# Side-chain choices in a nanobody against COX assembly mitochondrial protein

The target is COX assembly mitochondrial protein, from Endopterygota: MSLEQQPAVDPHNPHGLGDPNDTRLRKVEREVLIPKIMRDRAKTEFCSKEVADFQECCKASSILMVATCRKQNSALKECLTQWYQNEAFKEECKQIYLQERADYRSTGIPKKHRLEKL

The starting nanobody, numbered sequentially along its chain: QVQLQESGGGLVQPGSSLRLSCAASGFYIIIYNMHWVRQAPGKGPEWVSIIGWNDGKTNYATSVKGRFSISRDNPSKTLYLQMNSLRPEDSAVYYCARSKGGSRDLSPGLAGIMYRGQGTQVTVSS

Predicted structure:
């Protein structure tokens, strides 16, 4: 046998970080990490108009913004609430998290160390 | 990864019907506004129809209203366009497309469309 030996890679735990194919979630993943993805996506992808409208109102009304911007704040809260309660959206965010976790477990490289830019 | 794949095009005679399909992968179509857009040779893209996120309300370009029907099957992540009474001016490459959900604005137009497939050719010729 003249080929170089390569160390066996355990496909179920290639970097000691867990199984990339495991889809089970820990409590912090269910209660903190996935909800953070949901909030960030709802604000930036789905409710961006309502965020912008509220921010614009707050700039114009800095002293009494709670009373002055009540309509804009209510519209923002309604938009976010419908997305937080949407089961398809929640499942999509769970799959995003699981893919990021699988990539980390497969490569050993956290997402932010892969030179992603803002 | 987000992918859209159109099918069902072909060469047909005027007055015929066709049903286009669009298979979505990597996302759930119920949370997005979904569109059909077409492009004839030498022309710019023309918006055809929309089905709205969640409630599935629809709108159509005036040139196709009454002849075309947009629909979807959310579990299979498939969008459809039923085209009846086809005319030679309907000849084009047809694309399905996605825009952000959360908007109830079903107005005609290409604004906010972010993804589309490679298209399926429809040719209506005598």
């Amino acid at each position: 046998m003249s080929l170089e030996q390569q160390p066996a890679v355990d496909p179920h735990n290639p970097h000691g970080l867990g199984d990339p194919n495991d889809t089970r979630l820990r409590k912090v993943e269910r209660e903190v990490l996935i909800p953070k993805i949901m909030r960030d996506r709802a604000k930036t992808e789905f409710c961006s108009k309502e965020v912008a409208d509220f921010q614009e109102c707050c700039k114009a009304s800095s002293i009494l913004m709670v009373a002055t911007c009540r309509k804009q704040n209510s519209a923002l809260k309604e938009c976010l609430t419908q997305w937080y309660q949407n089961e398809a959206f929640k499942e999509e965010c769970k799959q995003i998290y699981l893919q990021e976790r699988a990539d980390y477990r497969s490569t050993g490289i956290p997402k932010k160390h892969r030179l992603e830019k803002l | 990864q987000v992918q859209l794949q159109e099918s069902g095009g072909g060469l047909v005679q005027p007055g015929s019907s066709l049903r286009l399909s669009c298979a979505a992968s990597g996302f759930y179509i119920i949370i997005y506004n979904m569109h059909w857009v077409r492009q004839a040779p030498g022309k710019g893209p023309e918006w055809v129809s929309i089905i709205g996120w969640n409630d599935g309300k629809t709108n159509y370009a005036t040139s196709v209203k009454g002849r075309f029907s947009i629909s979807r099957d959310n579990p299979s992540k498939t969008l459809y366009l039923q085209m009846n009474s086809l005319r030679p001016e309907d000849s084009a490459v047809y694309y399905c497309a996605r825009s952000k959900g959360g908007s109830r604005d079903l107005s005609p137009g290409l604004a906010g469309i972010m993804y589309r497939g490679q298209g399926t050719q429809v040719t209506v010729s005598s």

All structures and binding effects here are computed estimates, and it would take experiments to confirm them.

## CDR3 and CDR1 against the target's helices

Tighter or looser binding after G102P? Looser, the prediction says. Gly102, in the binder's CDR3 loop, only grazes the target's Phe46 and Trp83, yet with proline there the nanobody cannot be placed reliably on the target. Little direct contact is at stake, so the cause may be that the loop needs glycine's small size or backbone freedom. The starting design stays.

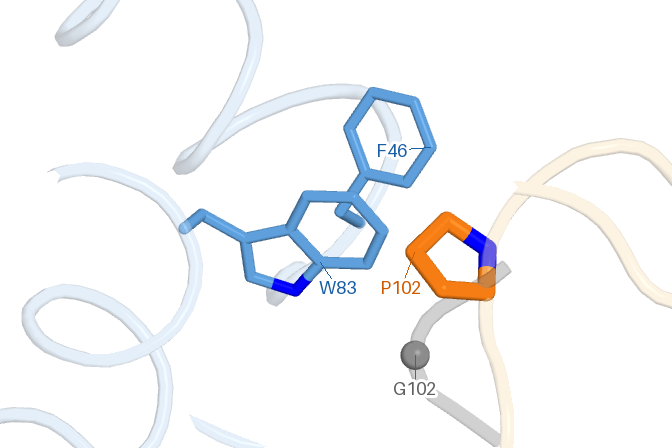
G102P laid onto the earlier design's pose, with the old residue in gray, the new one in orange, and the target's Phe46 and Trp83 in blue. In every panel, a dashed line is a polar contact in that particular model; some don't hold up in repeat predictions, and the text doesn't count them.

Is binding preserved, improved, or reduced following Y28F? Improved, and by a wide predicted margin. In CDR1, both tyrosine and phenylalanine rest against the target's Glu91 and Glu92, with a backbone hydrogen bond to Glu92, so the contacts alone don't explain the gain. The substitution removes only a hydroxyl, which may have been costly to draw out of water. This mutant becomes the best design so far.

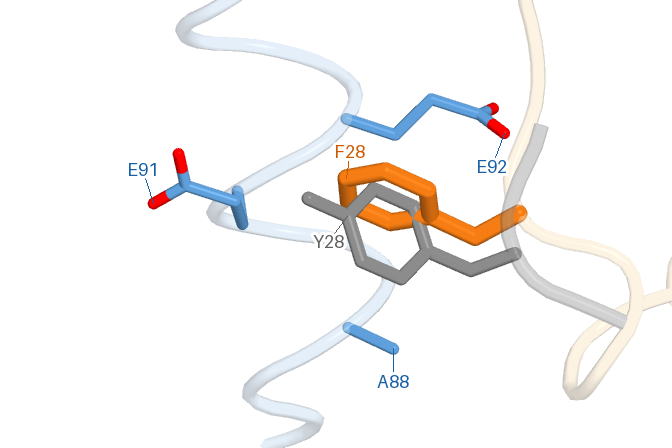
Y28F beside the target's Ala88, Glu91 and Glu92.

Does G101A make this nanobody a better binder? No, it is predicted to make a much worse one. Gly101 in CDR3 forms a backbone hydrogen bond to the target's Glu45, and adding just a methyl group leaves the complex without a dependable structure. Glycine can bend in ways other residues resist, and this turn may rely on that.

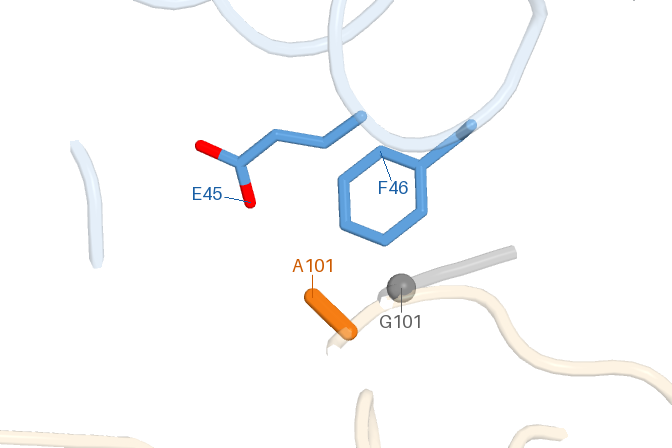
G101A near the target's Glu45 and Phe46.

How about G101F: good idea or bad idea for binding? Bad idea; computed binding drops steeply. Where glycine bonded to the target's Glu45, phenylalanine offers a large hydrophobic surface, but no convincing bound arrangement emerges. Since small and large side chains both fare badly, the likely problem is having one at all. Gly101 is kept.

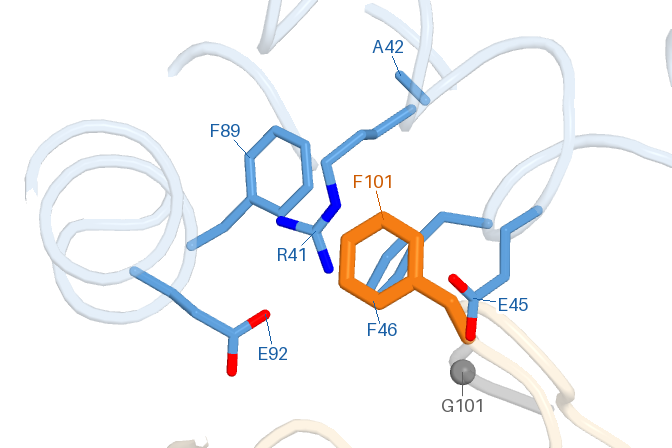
G101F overlaid on the earlier design's pose, among the target's Arg41, Glu45, Phe46, Phe89 and Glu92.

How would you rate R98K: better binder, worse binder, or equivalent? A far worse binder, by prediction. Arg98 in CDR3 forms a salt bridge with the target's Glu45. Lysine keeps the positive charge, yet the mutant's position on the target becomes uncertain. Charge alone appears insufficient: arginine's longer reach and flat, hydrogen-bonding tip may be needed to meet the glutamate or support the loop.

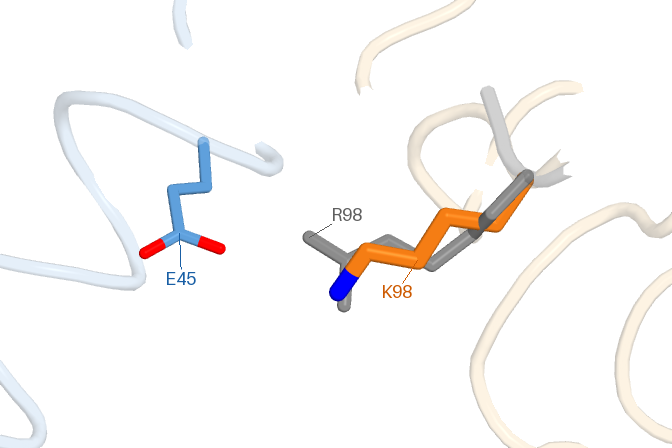
R98K with the target's Glu45.

## Around the target's Trp83 and Ala88

Is binding tighter or looser with W53R? Much looser, as modelled. Trp53 in the binder's CDR2 lies against the target's Trp83, and with arginine in its place no trustworthy complex is found. A flexible, charged side chain is plausibly a poor substitute in this largely nonpolar contact. The best design so far still carries only Y28F.

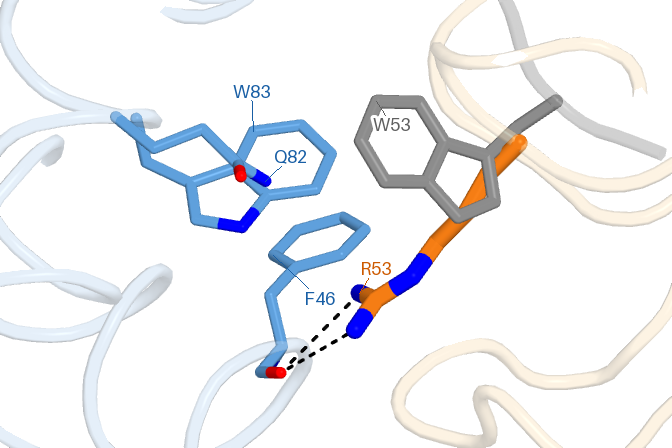
W53R beside the target's Phe46, Gln82 and Trp83.

Does I30E preserve, improve, or reduce binding? It improves predicted binding. Ile30 in CDR1 hardly reaches the target's Ala88, whereas glutamate settles against it. Alanine offers no charge to pair with, so the benefit may come from glutamate's carbon stem making contact while its acidic tip stays in water. I30E is carried forward with Y28F.

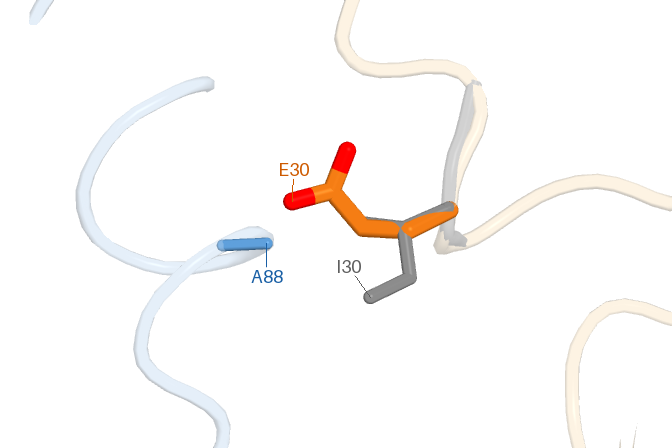
I30E next to the target's Ala88.

Does F28H give a better binder? No, the calculation points to a worse one. Like Phe28, histidine contacts the target's Ala88, Glu91 and Glu92 and keeps the backbone hydrogen bond to Glu92. No lost contact accounts for the decline, but alongside the tyrosine result it suggests that this position prefers a ring without polar atoms.

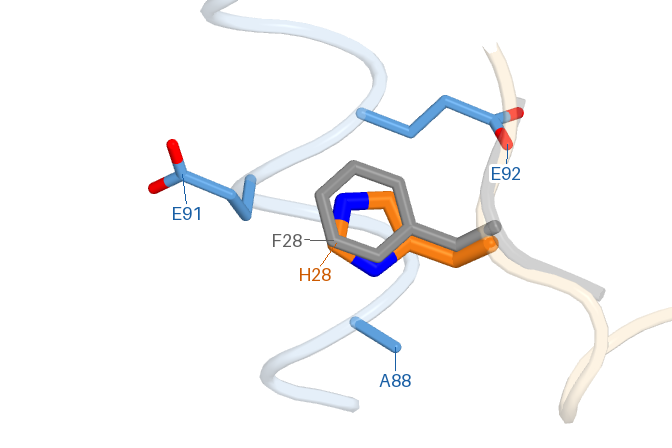
F28H with the target's Ala88, Glu91 and Glu92.

And W53R now that the binder has Glu30: good idea or bad? Bad idea; expected binding falls. This time the complex can be modelled, with arginine leaning on the target's Trp83 as tryptophan did. The binder gains hydrogen bonds from Asn54 to the target's Asn86 and between the backbones of its Gly102 and the target's Glu45. However, its Ile31 leaves the target's Phe46, and its Lys100 loses both contact with the target's Glu45 and a hydrogen bond to the target's Ser48. The losses seem to outweigh the gains, and the substitution is dropped.

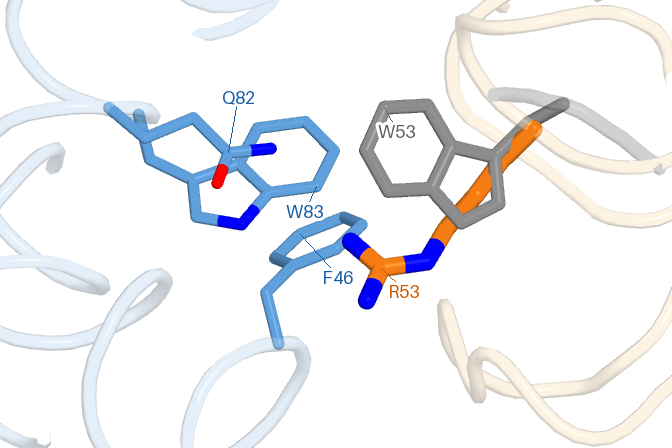
W53R in the Glu30 background, with the target's Phe46, Gln82 and Trp83.

Is the I31K mutant a better binder, a worse one, or equivalent? Much worse, in the prediction. Ile31 in CDR1 nestles among the target's Phe46, Trp83, Ala88 and Phe89, while the lysine mutant has no well-defined way of docking. Burying a charge among these hydrophobic side chains would probably cost it its water with little in return.

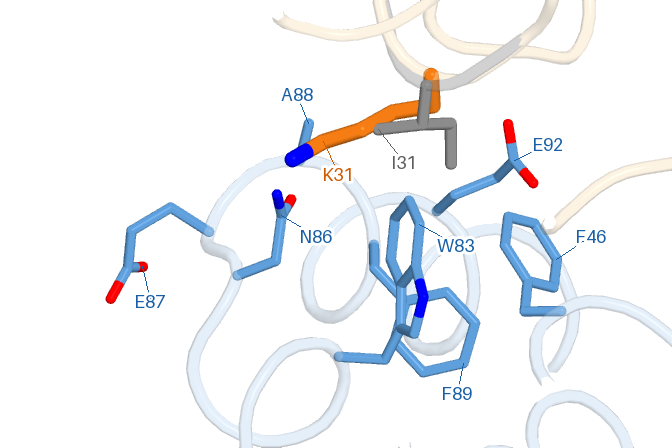
I31K superimposed on the earlier design's pose, with target residues including Phe46, Trp83, Ala88 and Phe89.

Tighter or looser after W53P? Tighter, according to the prediction. Proline keeps tryptophan's contact with the target's Trp83, so a large aromatic side chain is not required. The binder's Ile31 now meets the target's Glu92, and its Asn54 hydrogen-bonds to the target's Asn86. In exchange, CDR3 gives up hydrogen bonds from Lys100, the Gly101 backbone and Arg104 to the target's Ser48, Glu45 and Gln82, respectively. A compact, nonpolar ring may steady CDR2 and let CDR1 sit more closely. W53P joins Y28F and I30E in the best design so far.

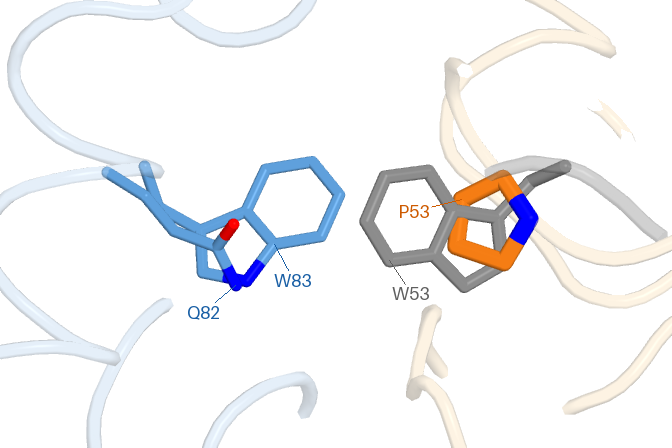
W53P beside the target's Gln82 and Trp83.

## Around the target's Glu45 and Phe46

Is binding preserved, improved, or reduced by G102R? Sharply reduced, as computed. The binder's Gly102 only skims the target's Glu45, Phe46 and Trp83. Arginine makes a backbone-to-backbone hydrogen bond with Glu45, but the binder's Lys100 no longer rests on that glutamate. As with proline at this position, the loop seems to cope poorly without glycine, and a new hydrogen bond does not compensate.

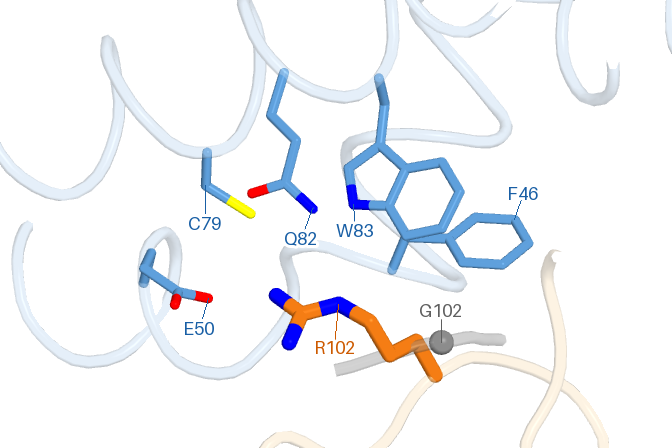
G102R among the target's Phe46, Glu50, Cys79, Gln82 and Trp83.

Does I31T make for a better binder? No, a far worse one is predicted. The binder's Ile31 now touches the target's Phe46, Trp83, Ala88, Phe89 and Glu92, and threonine leaves the whole docking in doubt. Threonine is branched like isoleucine but shorter and polar, so it probably underfills the site while bringing a hydroxyl into oily surroundings.

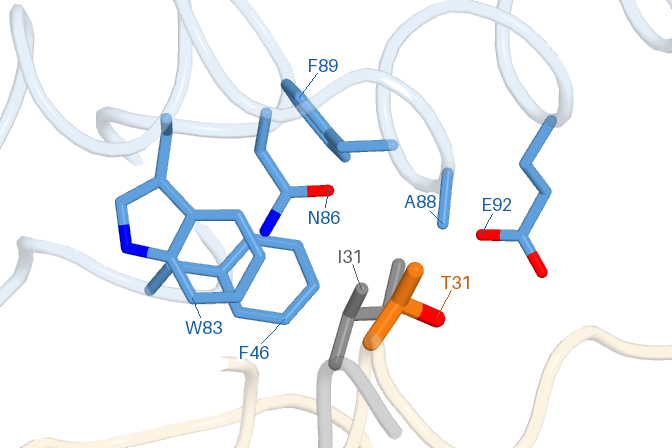
I31T with the target's Phe46, Trp83, Asn86, Ala88, Phe89 and Glu92.

What about Y32R: good or bad for binding? Bad; predicted affinity plunges. Tyr32 in CDR1 hydrogen-bonds to the target's Arg41 and Glu92 and presses against Phe46 and Glu92. Arginine keeps the Phe46 contact and forms salt bridges with the target's Glu45 and Glu92, but it puts a positive charge near Arg41. The binder's Ile31 also parts from the target's Phe46 and Glu92, and its Pro53 from the target's Trp83. Repulsion and lost packing likely cost more than the salt bridges repay.

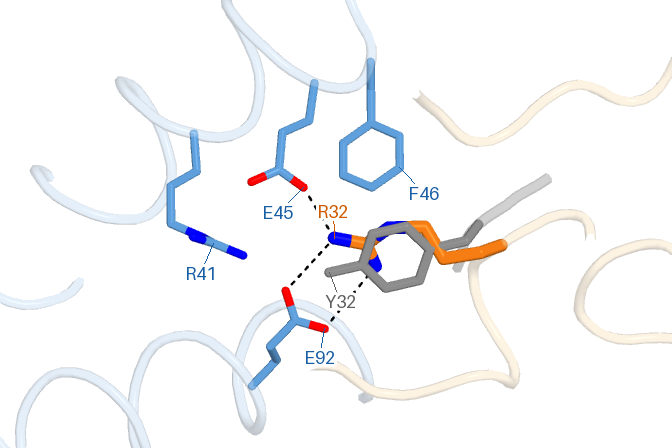
Y32R amid the target's Arg41, Glu45, Phe46 and Glu92.

How does K100N rate: better, worse, or equivalent? Worse, for modelled binding. Lys100 in CDR3 lies along the target's Glu45, which the shorter, neutral asparagine scarcely reaches. A new contact between the binder's Phe28 and the target's Gln95 does not make up the difference. Lysine's length and positive charge may both suit its acidic neighbor.

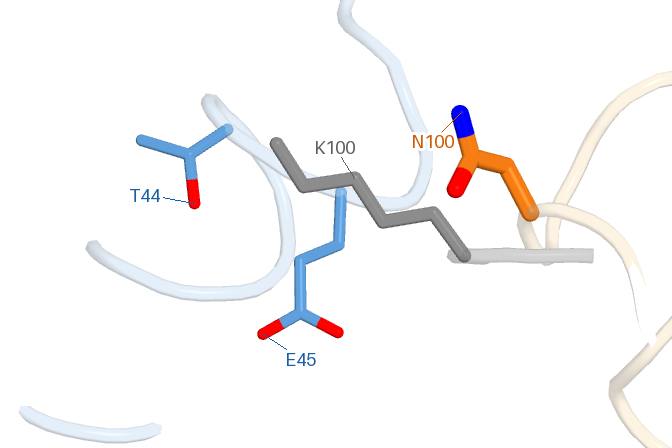
K100N near the target's Thr44 and Glu45.

Is binding tighter or looser when I31K is made with Pro53 in place? Far looser, by computation. Isoleucine fits against the target's Phe46, Trp83, Ala88, Phe89 and Glu92, while lysine again yields no credible complex. The change in CDR2 does not appear to make this hydrophobic site any more welcoming to a charge.

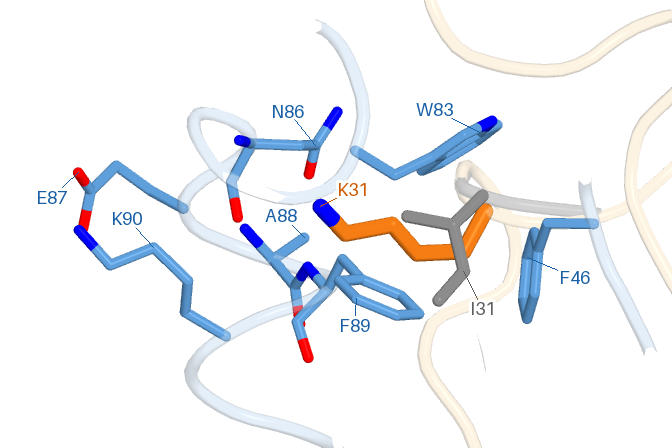
I31K in the Pro53 background, laid onto the earlier design's pose, with target residues including Phe46, Trp83, Ala88 and Phe89.

## The target's Glu92 helix and Asn86 loop

Does F28R leave binding preserved, improved, or reduced? Greatly reduced, the prediction indicates. Arginine retains phenylalanine's contacts with the target's Ala88 and Glu92, including the backbone hydrogen bond, but loses the target's Glu91 and forms no salt bridge with either glutamate. Together with tyrosine and histidine, this suggests that the acidic stretch serves here mainly as a surface for a nonpolar ring.

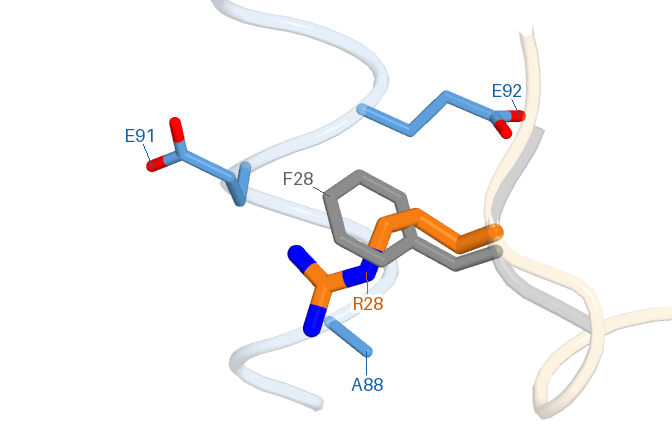
F28R beside the target's Ala88, Glu91 and Glu92.

Does N54Y make the nanobody a better binder? No, it is expected to bind less well. Asn54 in CDR2 hydrogen-bonds to Asn86, in a loop of the target. Tyrosine trades that bond for contact with the target's Gln82 and Trp83. A small, well-placed polar group seems worth more here than added bulk, and Asn54 stays.

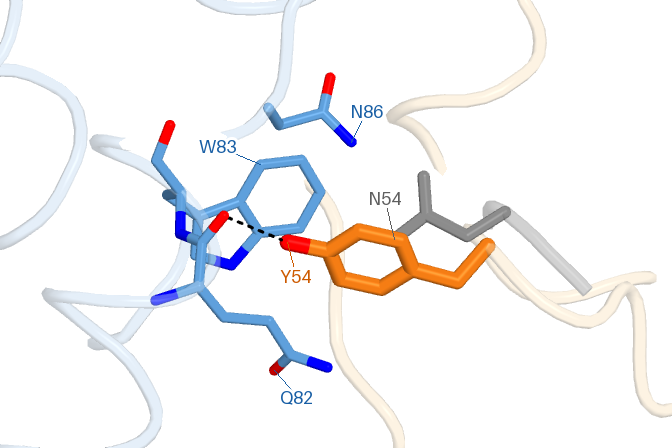
N54Y with the target's Gln82, Trp83 and Asn86.

## The interface as a whole

The best design overall combines Y28F, I30E and W53P, and its predicted binding is far better than that of the start, with a confidently modelled interface.

Its sequence is: QVQLQESGGGLVQPGSSLRLSCAASGFFIEIYNMHWVRQAPGKGPEWVSIIGPNDGKTNYATSVKGRFSISRDNPSKTLYLQMNSLRPEDSAVYYCARSKGGSRDLSPGLAGIMYRGQGTQVTVSS

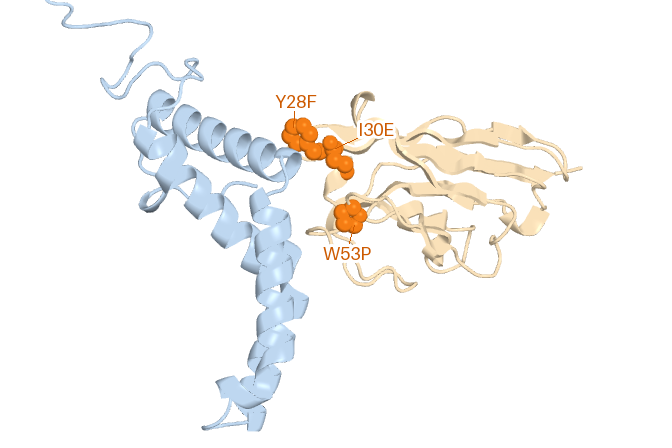
The whole final complex, with the target in pale blue, the binder in pale orange, and the side chains changed by Y28F, I30E and W53P as orange spheres.

The predictions favor an interface carried by CDR1. It has a nonpolar aromatic ring at position 28 against the target's Ala88, Glu91 and Glu92, and a hydrophobic isoleucine at 31 among the target's Phe46, Trp83 and Phe89. Tyrosine at 32 can hydrogen-bond to both the target's Arg41 and Glu92 without adding charge, and glutamate is preferred to isoleucine at 30.

In CDR2, they favor a compact proline at 53 against the target's Trp83 and an asparagine at 54 to bond with the target's Asn86. In CDR3, near the target's Glu45, they favor keeping Arg98, Lys100, Gly101 and Gly102.

They weigh against polar side chains at binder positions 28 and 31, against replacing either of those glycines, and against adding positive charge simply because the target presents glutamates. A new arginine or lysine at binder position 28, 31, 32, 53 or 102 lowers predicted binding in every case tried.